# Residue changes across the interface of a 68-residue minibinder

The target is the sulfatase-modifying factor enzyme-like domain-containing protein from Candidatus Lambdaproteobacteria.

Target sequence: MKFWGLWFSGCWVCLSGIALGAEGVKIDPALSGPEYAQIKPFVIDKTEVTLGELIHYRQANKFKLVPDYQHKFPSDLSMPANLVDWFEAAAYCRTLGKRLPTRQEWELAAGVNRTYPWGEAPLDGTRANLCDKNCKTPWSLWRISDGYERQAPVGSYPLGATPEGLLDMAGNLWEWTATKVDGTWLAYKDKDQDRDDFMAEVIIKGGSYGSNPEQLKNKEFAKSPTNFQASHVGFRCVGEVQ

Starting binder, the first parent sequence: MNAKDMTPSELMYELRKQFDEQGYDEELFEIAAEKIKAEDKEFAQLLGVHAYDHGFDENAERLFAIFA

Modelled complex:
Amino acid sequence: MKFWGLWFSGCWVCLSGIALGAEGVKIDPALSGPEYAQIKPFVIDKTEVTLGELIHYRQANKFKLVPDYQHKFPSDLSMPANLVDWFEAAAYCRTLGKRLPTRQEWELAAGVNRTYPWGEAPLDGTRANLCDKNCKTPWSLWRISDGYERQAPVGSYPLGATPEGLLDMAGNLWEWTATKVDGTWLAYKDKDQDRDDFMAEVIIKGGSYGSNPEQLKNKEFAKSPTNFQASHVGFRCVGEVQ
Amino acid sequence: MNAKDMTPSELMYELRKQFDEQGYDEELFEIAAEKIKAEDKEFAQLLGVHAYDHGFDENAERLFAIFA
């Protein structure tokens, strides 16, 4: 069947099959070493959740769109979703049958046996969005330019991908985890959430456009109050392996 | 609630709101900066980048000095 006029559905048919931001990578912790073999395999999103995905989620769940969200930040829907607290991030993941990663799952996905998501090659502006010469902090890397003062569209740094194809694990936005600073797991319980959870502190991973180079290393972490809706903190989801 | 009775996390929440609304209380900021410096220096970076992104460059520089 080779009628040229049939147009084997070139790019048009491909549009119906593309799932942005929902695409995931299977991680098998046992492949990182025997000490990880008791951790269940999981699927982690290839990118941070995007602004477009968050807006679609809010509309589908009849939340009001936040005017300041659209007003203060670029309308590019491929930008990572920010200004989300831990609970909004966890709720988003749950509507997809997913959750936030634990710190350990995040680190396994980034590579526990690698300094950076891409390996040991030196950090530079072609691999990650970090605090460079366009950033006004004491630790700005004035000799490096990544092309962005703030966040970049997800996937802007393909040279910073893990071997498995995960993007922006270093830089861009810090990412929420479900691991509290005391090492315990924080469960999302919706309306049954404990009051103490609203001021709990959780681990965030990966660094952001405002981070120093050390903070982009796979082992490094910071913390944030769960209710802090920061411009430079976003998230990605993990799900069960089917 | 009196600002001096607030935790660093509570002060982070209040200042984040004020930066979002394009205004802030300098007295609240000074109390928060002192508590962050004393108790949770890592919050200085988190709040400082947020302040910078909202056009509060001087507040951000003060917070960055605490973190650095």

The structures and outcomes below are a prediction model's reading of the interface, not laboratory measurements.

## The D40 loop, Q45 and the surface near R150

Round 1 combined D40Y and Q45T. Binder D40, in a loop, formed a salt bridge with target K223 while sitting close to the like-charged E201. Q45, on helix 3, lay against target W139 and hydrogen-bonded through its side chain to Q215 and the backbone of G210. Predicted binding was sharply reduced, and the parent sequence stayed. The model found no reliable placement for the variant. One likely factor is that tyrosine has no negative charge to offer K223.

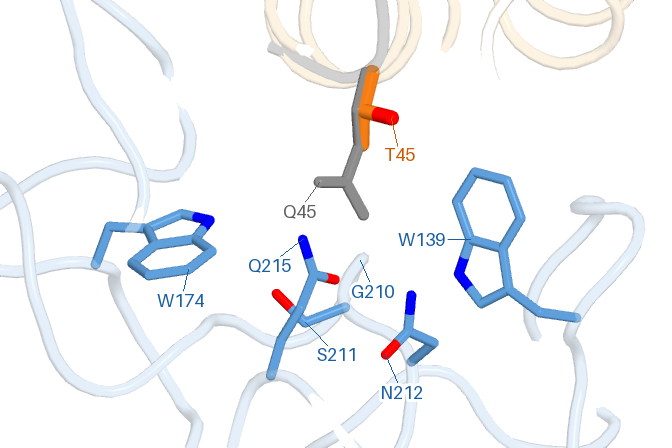
Q45T laid onto the earlier design's pose, with the old side chain in gray, the new one in orange and target residues W139, W174, G210, S211, N212 and Q215 in blue. Each close-up shows one of several predicted models, with close polar atoms joined by dashes; the text follows the consensus of the predictions, so the two can differ.

Round 2 carried E21R and A68K. E21, on helix 1, had no steady contact with the target; A68, at the end of the chain, rested against target P138. The variant came out far behind in the prediction and was dropped. Neither new side chain could be placed with confidence, and the modest contacts of the old residues do not explain so large a loss.

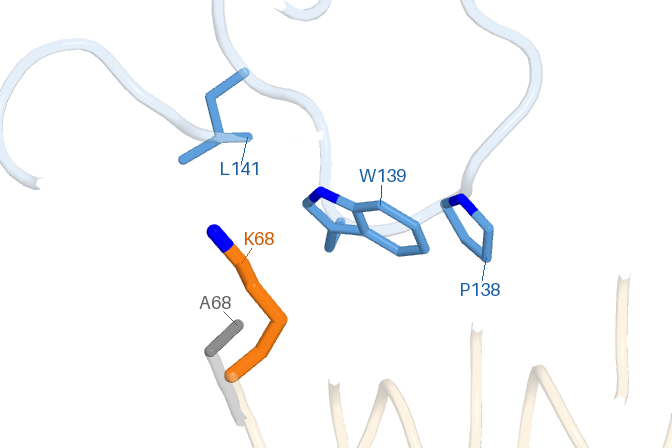
A68K beside target residues P138, W139 and L141.

Round 3 paired M12L with Y52R. M12, on helix 1, touched target F228. Y52, on helix 3, lay against K136 and hydrogen-bonded to E149. Computed binding went up, and both mutations entered the parent sequence. L12 now met P225 as well as F228, while R52 made only light contact with a group of residues including C135, E149 and Y209. Elsewhere, L46 lost its packing against H232, and A68 its contact with P138. Leucine's nonpolar side chain probably suits P225 and F228, though the round did not separate the two mutations.

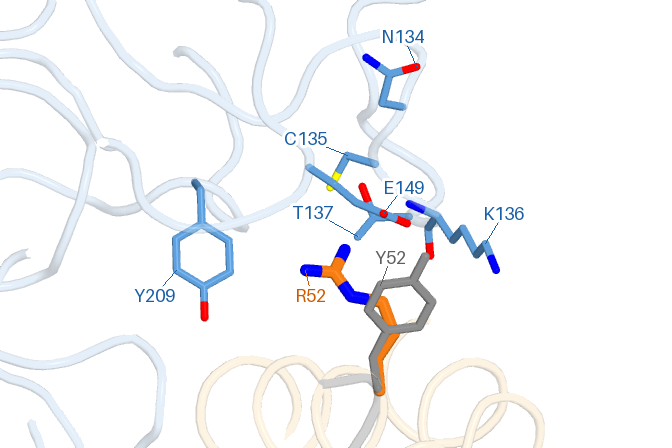
Y52R with target residues N134, C135, K136, T137, E149 and Y209.

Round 4 tested D53Y and H54W, neighbors on helix 3. D53 was heavily engaged: it formed a salt bridge with target R150, hydrogen bonds to Y209 and S231, and a further hydrogen bond from its own backbone to R150. H54 had no steady contact. The pair was computed to be strongly unfavorable, so the parent sequence was unchanged. No dependable pose emerged. Tyrosine cannot supply the negative charge that had faced R150, which may account for much of the loss.

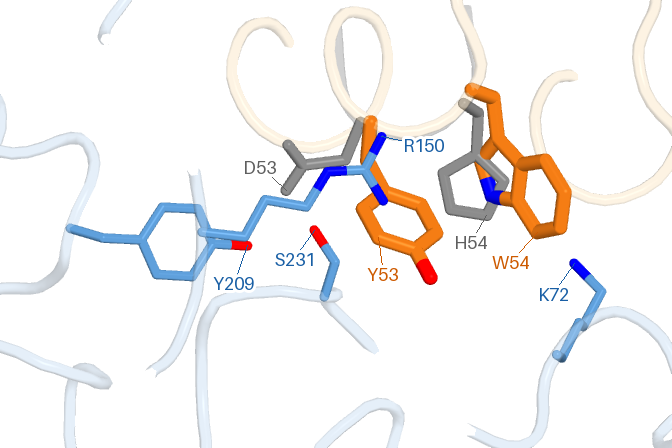
D53Y and H54W laid onto the earlier design's pose, near target residues K72, R150, Y209 and S231.

## Helix 1 opposite E201 and N227

Round 5 joined S9R to F64Y. S9, on helix 1, hydrogen-bonded to target E201 and sat against P225. F64, on helix 4, covered T137, P138 and W139. Computed binding went down by a wide margin, and neither mutation was kept. The contacts of the new residues could not be resolved. Arginine is much bulkier than serine, which may have been a problem at position 9, but F64Y could equally have contributed.

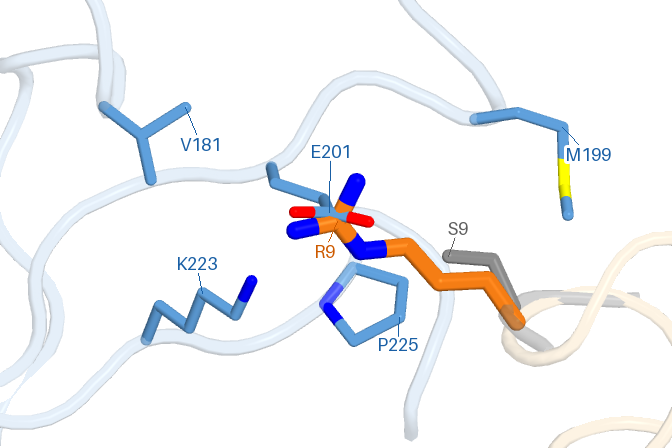
S9R laid onto the earlier design's pose, with target residues V181, M199, E201, K223 and P225.

Round 6 brought D20E and L46I. D20, on helix 1, made no steady contact. L46, on helix 3, packed against target S224 and F228, and its backbone hydrogen-bonded to H232. Despite two conservative swaps, the variant fell far behind in the prediction and was set aside. The model again gave no trustworthy placement. Isoleucine matches leucine in size and polarity, so neither property explains the result.

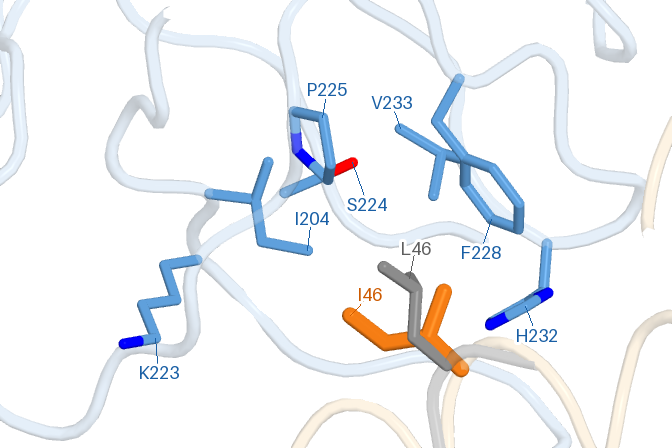
L46I among target residues I204, K223, S224, P225, F228, H232 and V233.

Round 7 combined Y13I and E42N. Y13, on helix 1, lay against target N227; E42, on helix 3, only grazed A222 and K223. Predicted binding was improved, and the parent sequence took on both mutations. I13 reached F228 in addition to N227. N42 settled against A222, and its side chain hydrogen-bonded to the backbone of K223, while L47 lost its packing against F228. A nonpolar residue facing aromatic F228 is a plausible source of the gain, but the shares of the two mutations remain unknown.

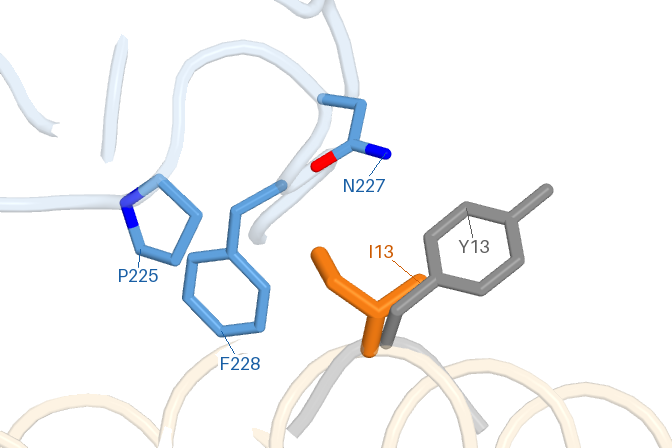
Y13I with target residues P225, N227 and F228.

## The F228 surface and the contacts around W139

Round 8 tried R16L with Q45I. R16, on helix 1, packed against target F228 and Q229 and hydrogen-bonded to Q229. Q45 still held W139, Q215 and the backbone of G210. The combination was computed to be highly unfavorable and was not adopted. L16 covered F228, Q229 and A230, but I45 kept only W139, and F43 lost its contact with E201. Isoleucine's side chain cannot hydrogen-bond, which probably explains the missing links to G210 and Q215.

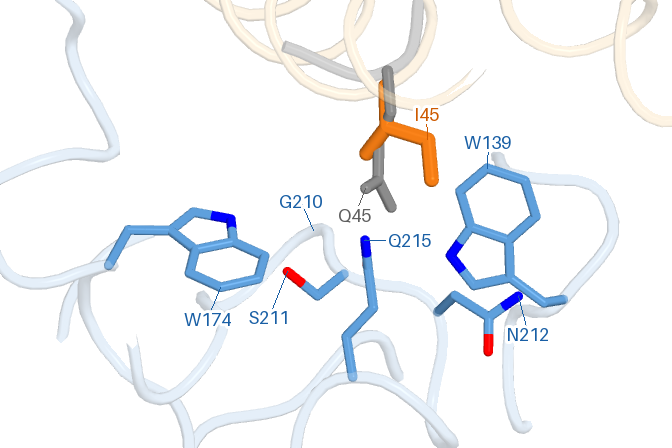
Q45I with target residues W139, W174, G210, S211, N212 and Q215.

Round 9 introduced L12Q and D40F. L12 was packed against target P225 and F228, and D40 retained its salt bridge with K223 near E201. Predicted binding was greatly reduced, leaving the parent sequence in place. No firm pose was available for either replacement. Glutamine sets a polar group where a nonpolar one had met P225 and F228, a likely handicap, although D40F also removed a charge.

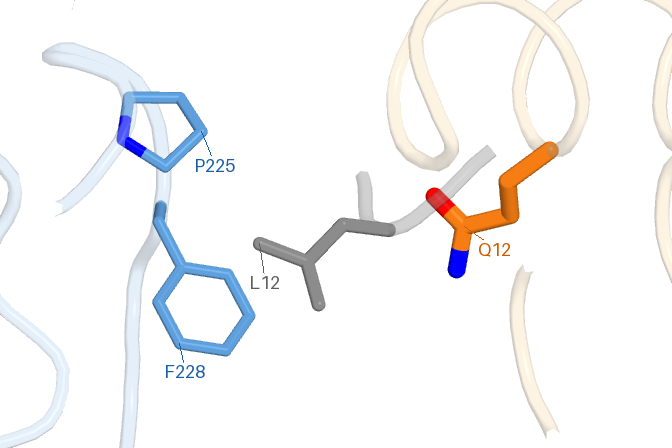
L12Q laid onto the earlier design's pose, beside target residues P225 and F228.

Round 10 placed N42F and L46N together on helix 3. N42 touched target A222 and hydrogen-bonded to the backbone of K223. L46 packed against S224, F228 and H232, with its backbone hydrogen-bonded to H232. The variant came out well behind in the prediction and was discarded. Its interface could not be modelled reliably. Polar asparagine is probably a poor match for the nonpolar contact L46 made with F228, but N42F was not tested apart from it.

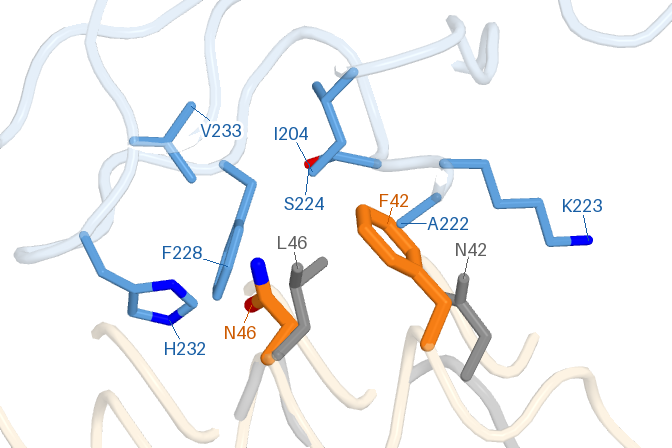
L46N and N42F laid onto the earlier design's pose, with target residues I204, A222, K223, S224, F228, H232 and V233.

Round 11 changed two polar residues on helix 3, through Q45Y and D53F. Q45 had its contacts with target W139, G210 and Q215; D53 had its salt bridge with R150 and its hydrogen bonds to Y209 and S231. Computed binding went down steeply, and the parent sequence was retained. The new contacts were too uncertain to read. Phenylalanine offers neither charge nor hydrogen bonding from its side chain, so D53's interactions could not be replaced.

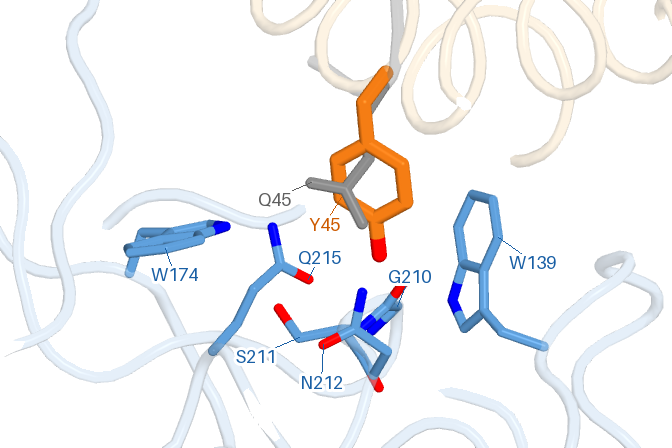
Q45Y laid onto the earlier design's pose, near target residues W139, W174, G210, S211, N212 and Q215.

## Position 42 and the A222–K223 strand

Round 12 joined E10K to N42D. E10, on helix 1, rested against target M199, while N42 touched A222 and hydrogen-bonded to the backbone of K223. The pair was computed to be very unfavorable and went no further. Yet K10 still met M199, and D42 kept both of N42's interactions while adding packing against K223. The contacts therefore do not account for the loss.

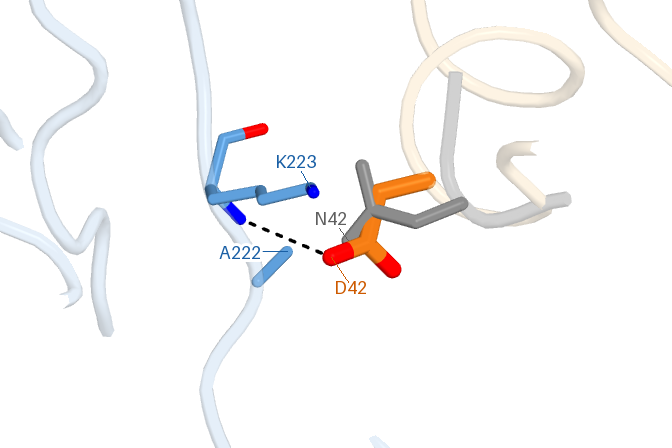
N42D with target residues A222 and K223.

Round 13 tested S9D and H54E. S9 hydrogen-bonded to target E201 and sat against P225; H54 had no steady contact. Predicted binding was again cut severely, so the parent sequence stood. The model did not settle on a pose. Aspartate would bring a second negative charge close to E201, a plausible cost. Charge cannot be the whole story at position 9, however, since oppositely charged arginine had also fared badly there.

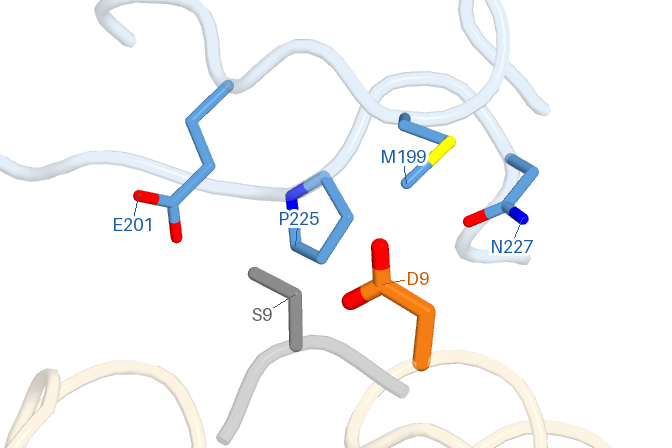
S9D near target residues M199, E201, P225 and N227.

Round 14 combined N42E with H54M. N42 still held A222 and the backbone of K223, and H54 remained without a steady partner. Predicted binding was essentially unchanged, and the parent sequence was kept. E42 made only faint contact with A222 and K223, and M54 came lightly against S231. H50 gained a hydrogen bond to S231, which may have offset the one lost at position 42.

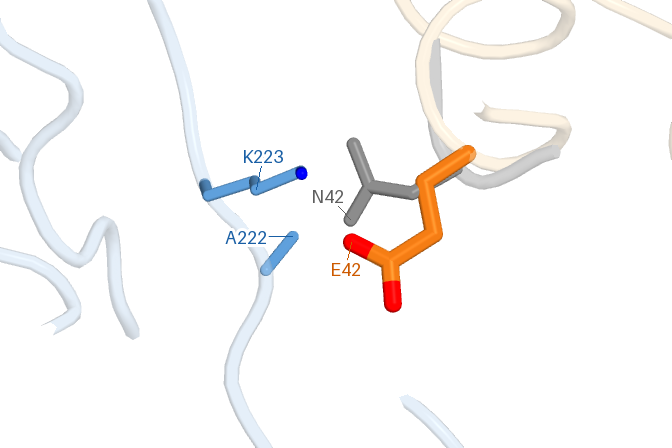
N42E with target residues A222 and K223.

Round 15 carried N42M and R52K. N42 had the same contacts as before, and R52 hydrogen-bonded through its side chain to the backbone of target C135. The variant trailed far behind in the prediction and was rejected. Neither replacement could be positioned confidently. Lysine keeps arginine's positive charge, so a change of charge at position 52 cannot be the cause, and the contacts leave the result unexplained.

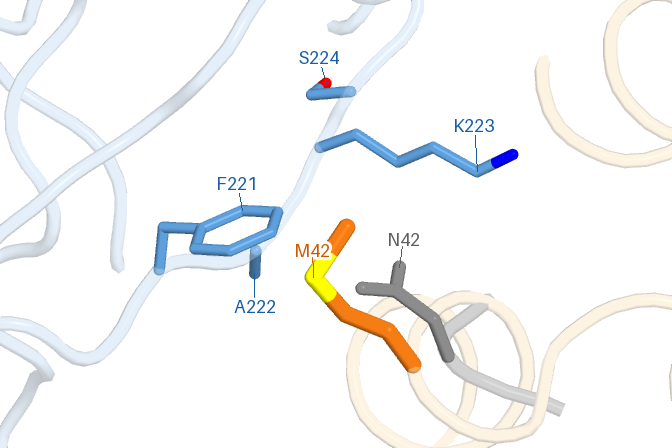
N42M laid onto the earlier design's pose, with target residues F221, A222, K223 and S224.

## Helix 1 beside F228 and Q229

Round 16 altered one face of helix 1 with I13V and R16H. I13 packed against target N227 and F228; R16 covered F228 and Q229 and hydrogen-bonded to Q229. Computed binding went down, plainly but less drastically than in many earlier rounds, and the parent sequence remained. V13 touched P225, N227 and F228, while H16 met F228, Q229 and A230 and hydrogen-bonded to the backbone of Q229. The cost may lie on helix 3, where F43 lost E201, V49 lost G210 and H50 lost A230.

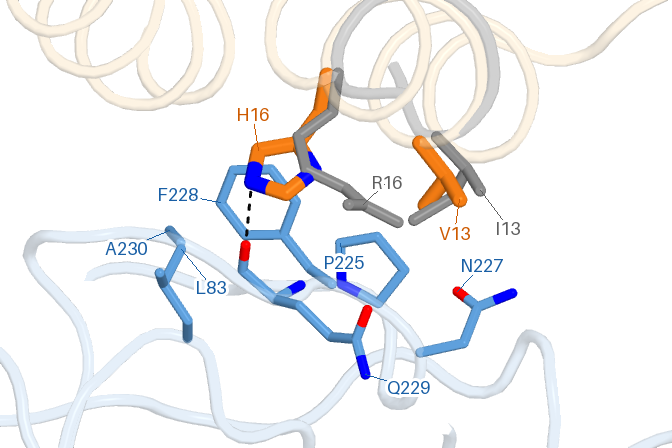
R16H and I13V with target residues L83, P225, N227, F228, Q229 and A230.

Round 17 tried L47I and R52M on helix 3. L47 brushed target F228, and R52 hydrogen-bonded to the backbone of C135. The prediction put this variant far behind, and it was not carried forward. I47 packed more fully against F228, M52 lay against K136 and T137, and D40 gained packing against K223. Methionine cannot replace arginine's hydrogen bond to C135, which may outweigh those additions.

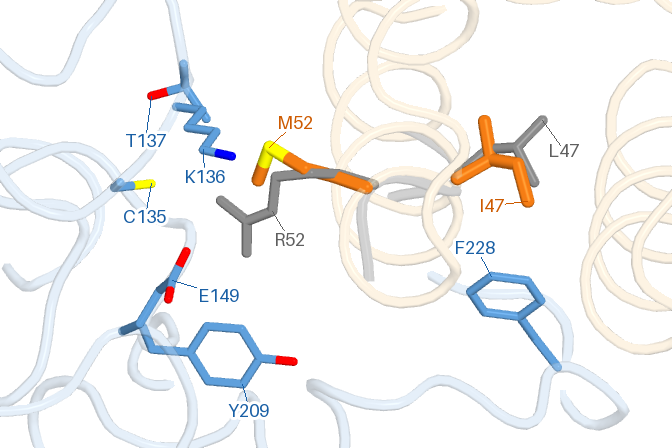
R52M and L47I with target residues C135, K136, T137, E149, Y209 and F228.

Round 18 paired R16S with H54Y. R16 packed against target F228 and Q229 and hydrogen-bonded to Q229, whereas H54 had no steady contact. The variant came out ahead in the prediction, and both mutations were accepted. S16 kept only F228, and Y54 lightly touched L83. H50 gained contact with F228, while V49 lost G210. Small serine may leave room for H50 beside F228, though H54Y could also have helped.

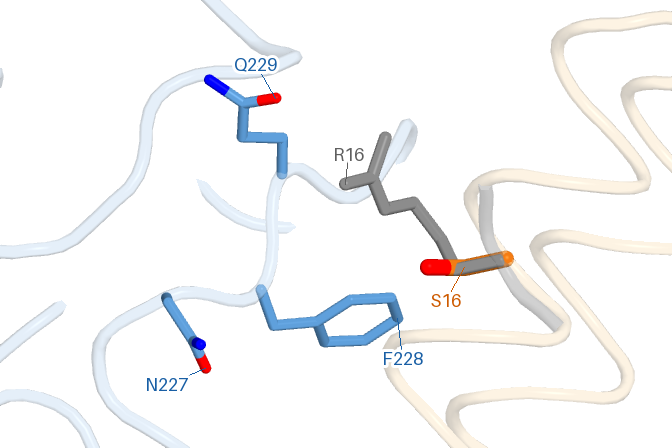
R16S with target residues N227, F228 and Q229.

## What this target wants from a binder

The round 18 design was the overall best, predicted to bind far better than the starting sequence. It carries M12L, Y13I, R16S, E42N, Y52R and H54Y.

Final binder: MNAKDMTPSELLIELSKQFDEQGYDEELFEIAAEKIKAEDKNFAQLLGVHARDYGFDENAERLFAIFA

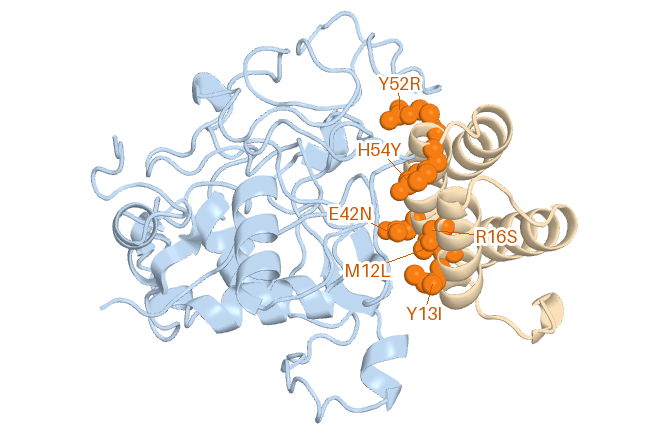
The whole final complex, with the target in pale blue, the binder in pale orange and the side chains that differ from the start as orange spheres.

The predictions favor a nonpolar face on helix 1, with L12 and I13 against target P225, N227 and F228. Glutamine at 12 and valine at 13 appeared only in losing pairs. Position 16 seems to need no large side chain: serine was in a winning pair, leucine and histidine in losing ones. Small, neutral S9 is best left beside E201, as both charged replacements accompanied large losses.

On helix 3, Q45 and D53 appear to be polar anchors. Q45 serves W139, G210 and Q215, and every substitute tried there, whether short, greasy or aromatic, came with a steep drop. D53 serves R150, Y209 and S231, and aromatic replacements are best avoided. The same caution applies to aromatics at D40, whose negative charge pairs with K223. L46 should stay leucine, and R52 arginine, which reaches the backbone of C135.

N42 is a reasonable choice beside A222 and K223, but glutamate in its place left the prediction level. F64 and F67 supply aromatic cover for W139; only F64 was varied, once, and with a poor result. Because every round changed two residues at once, these lessons describe patterns, not the proven effect of any single mutation.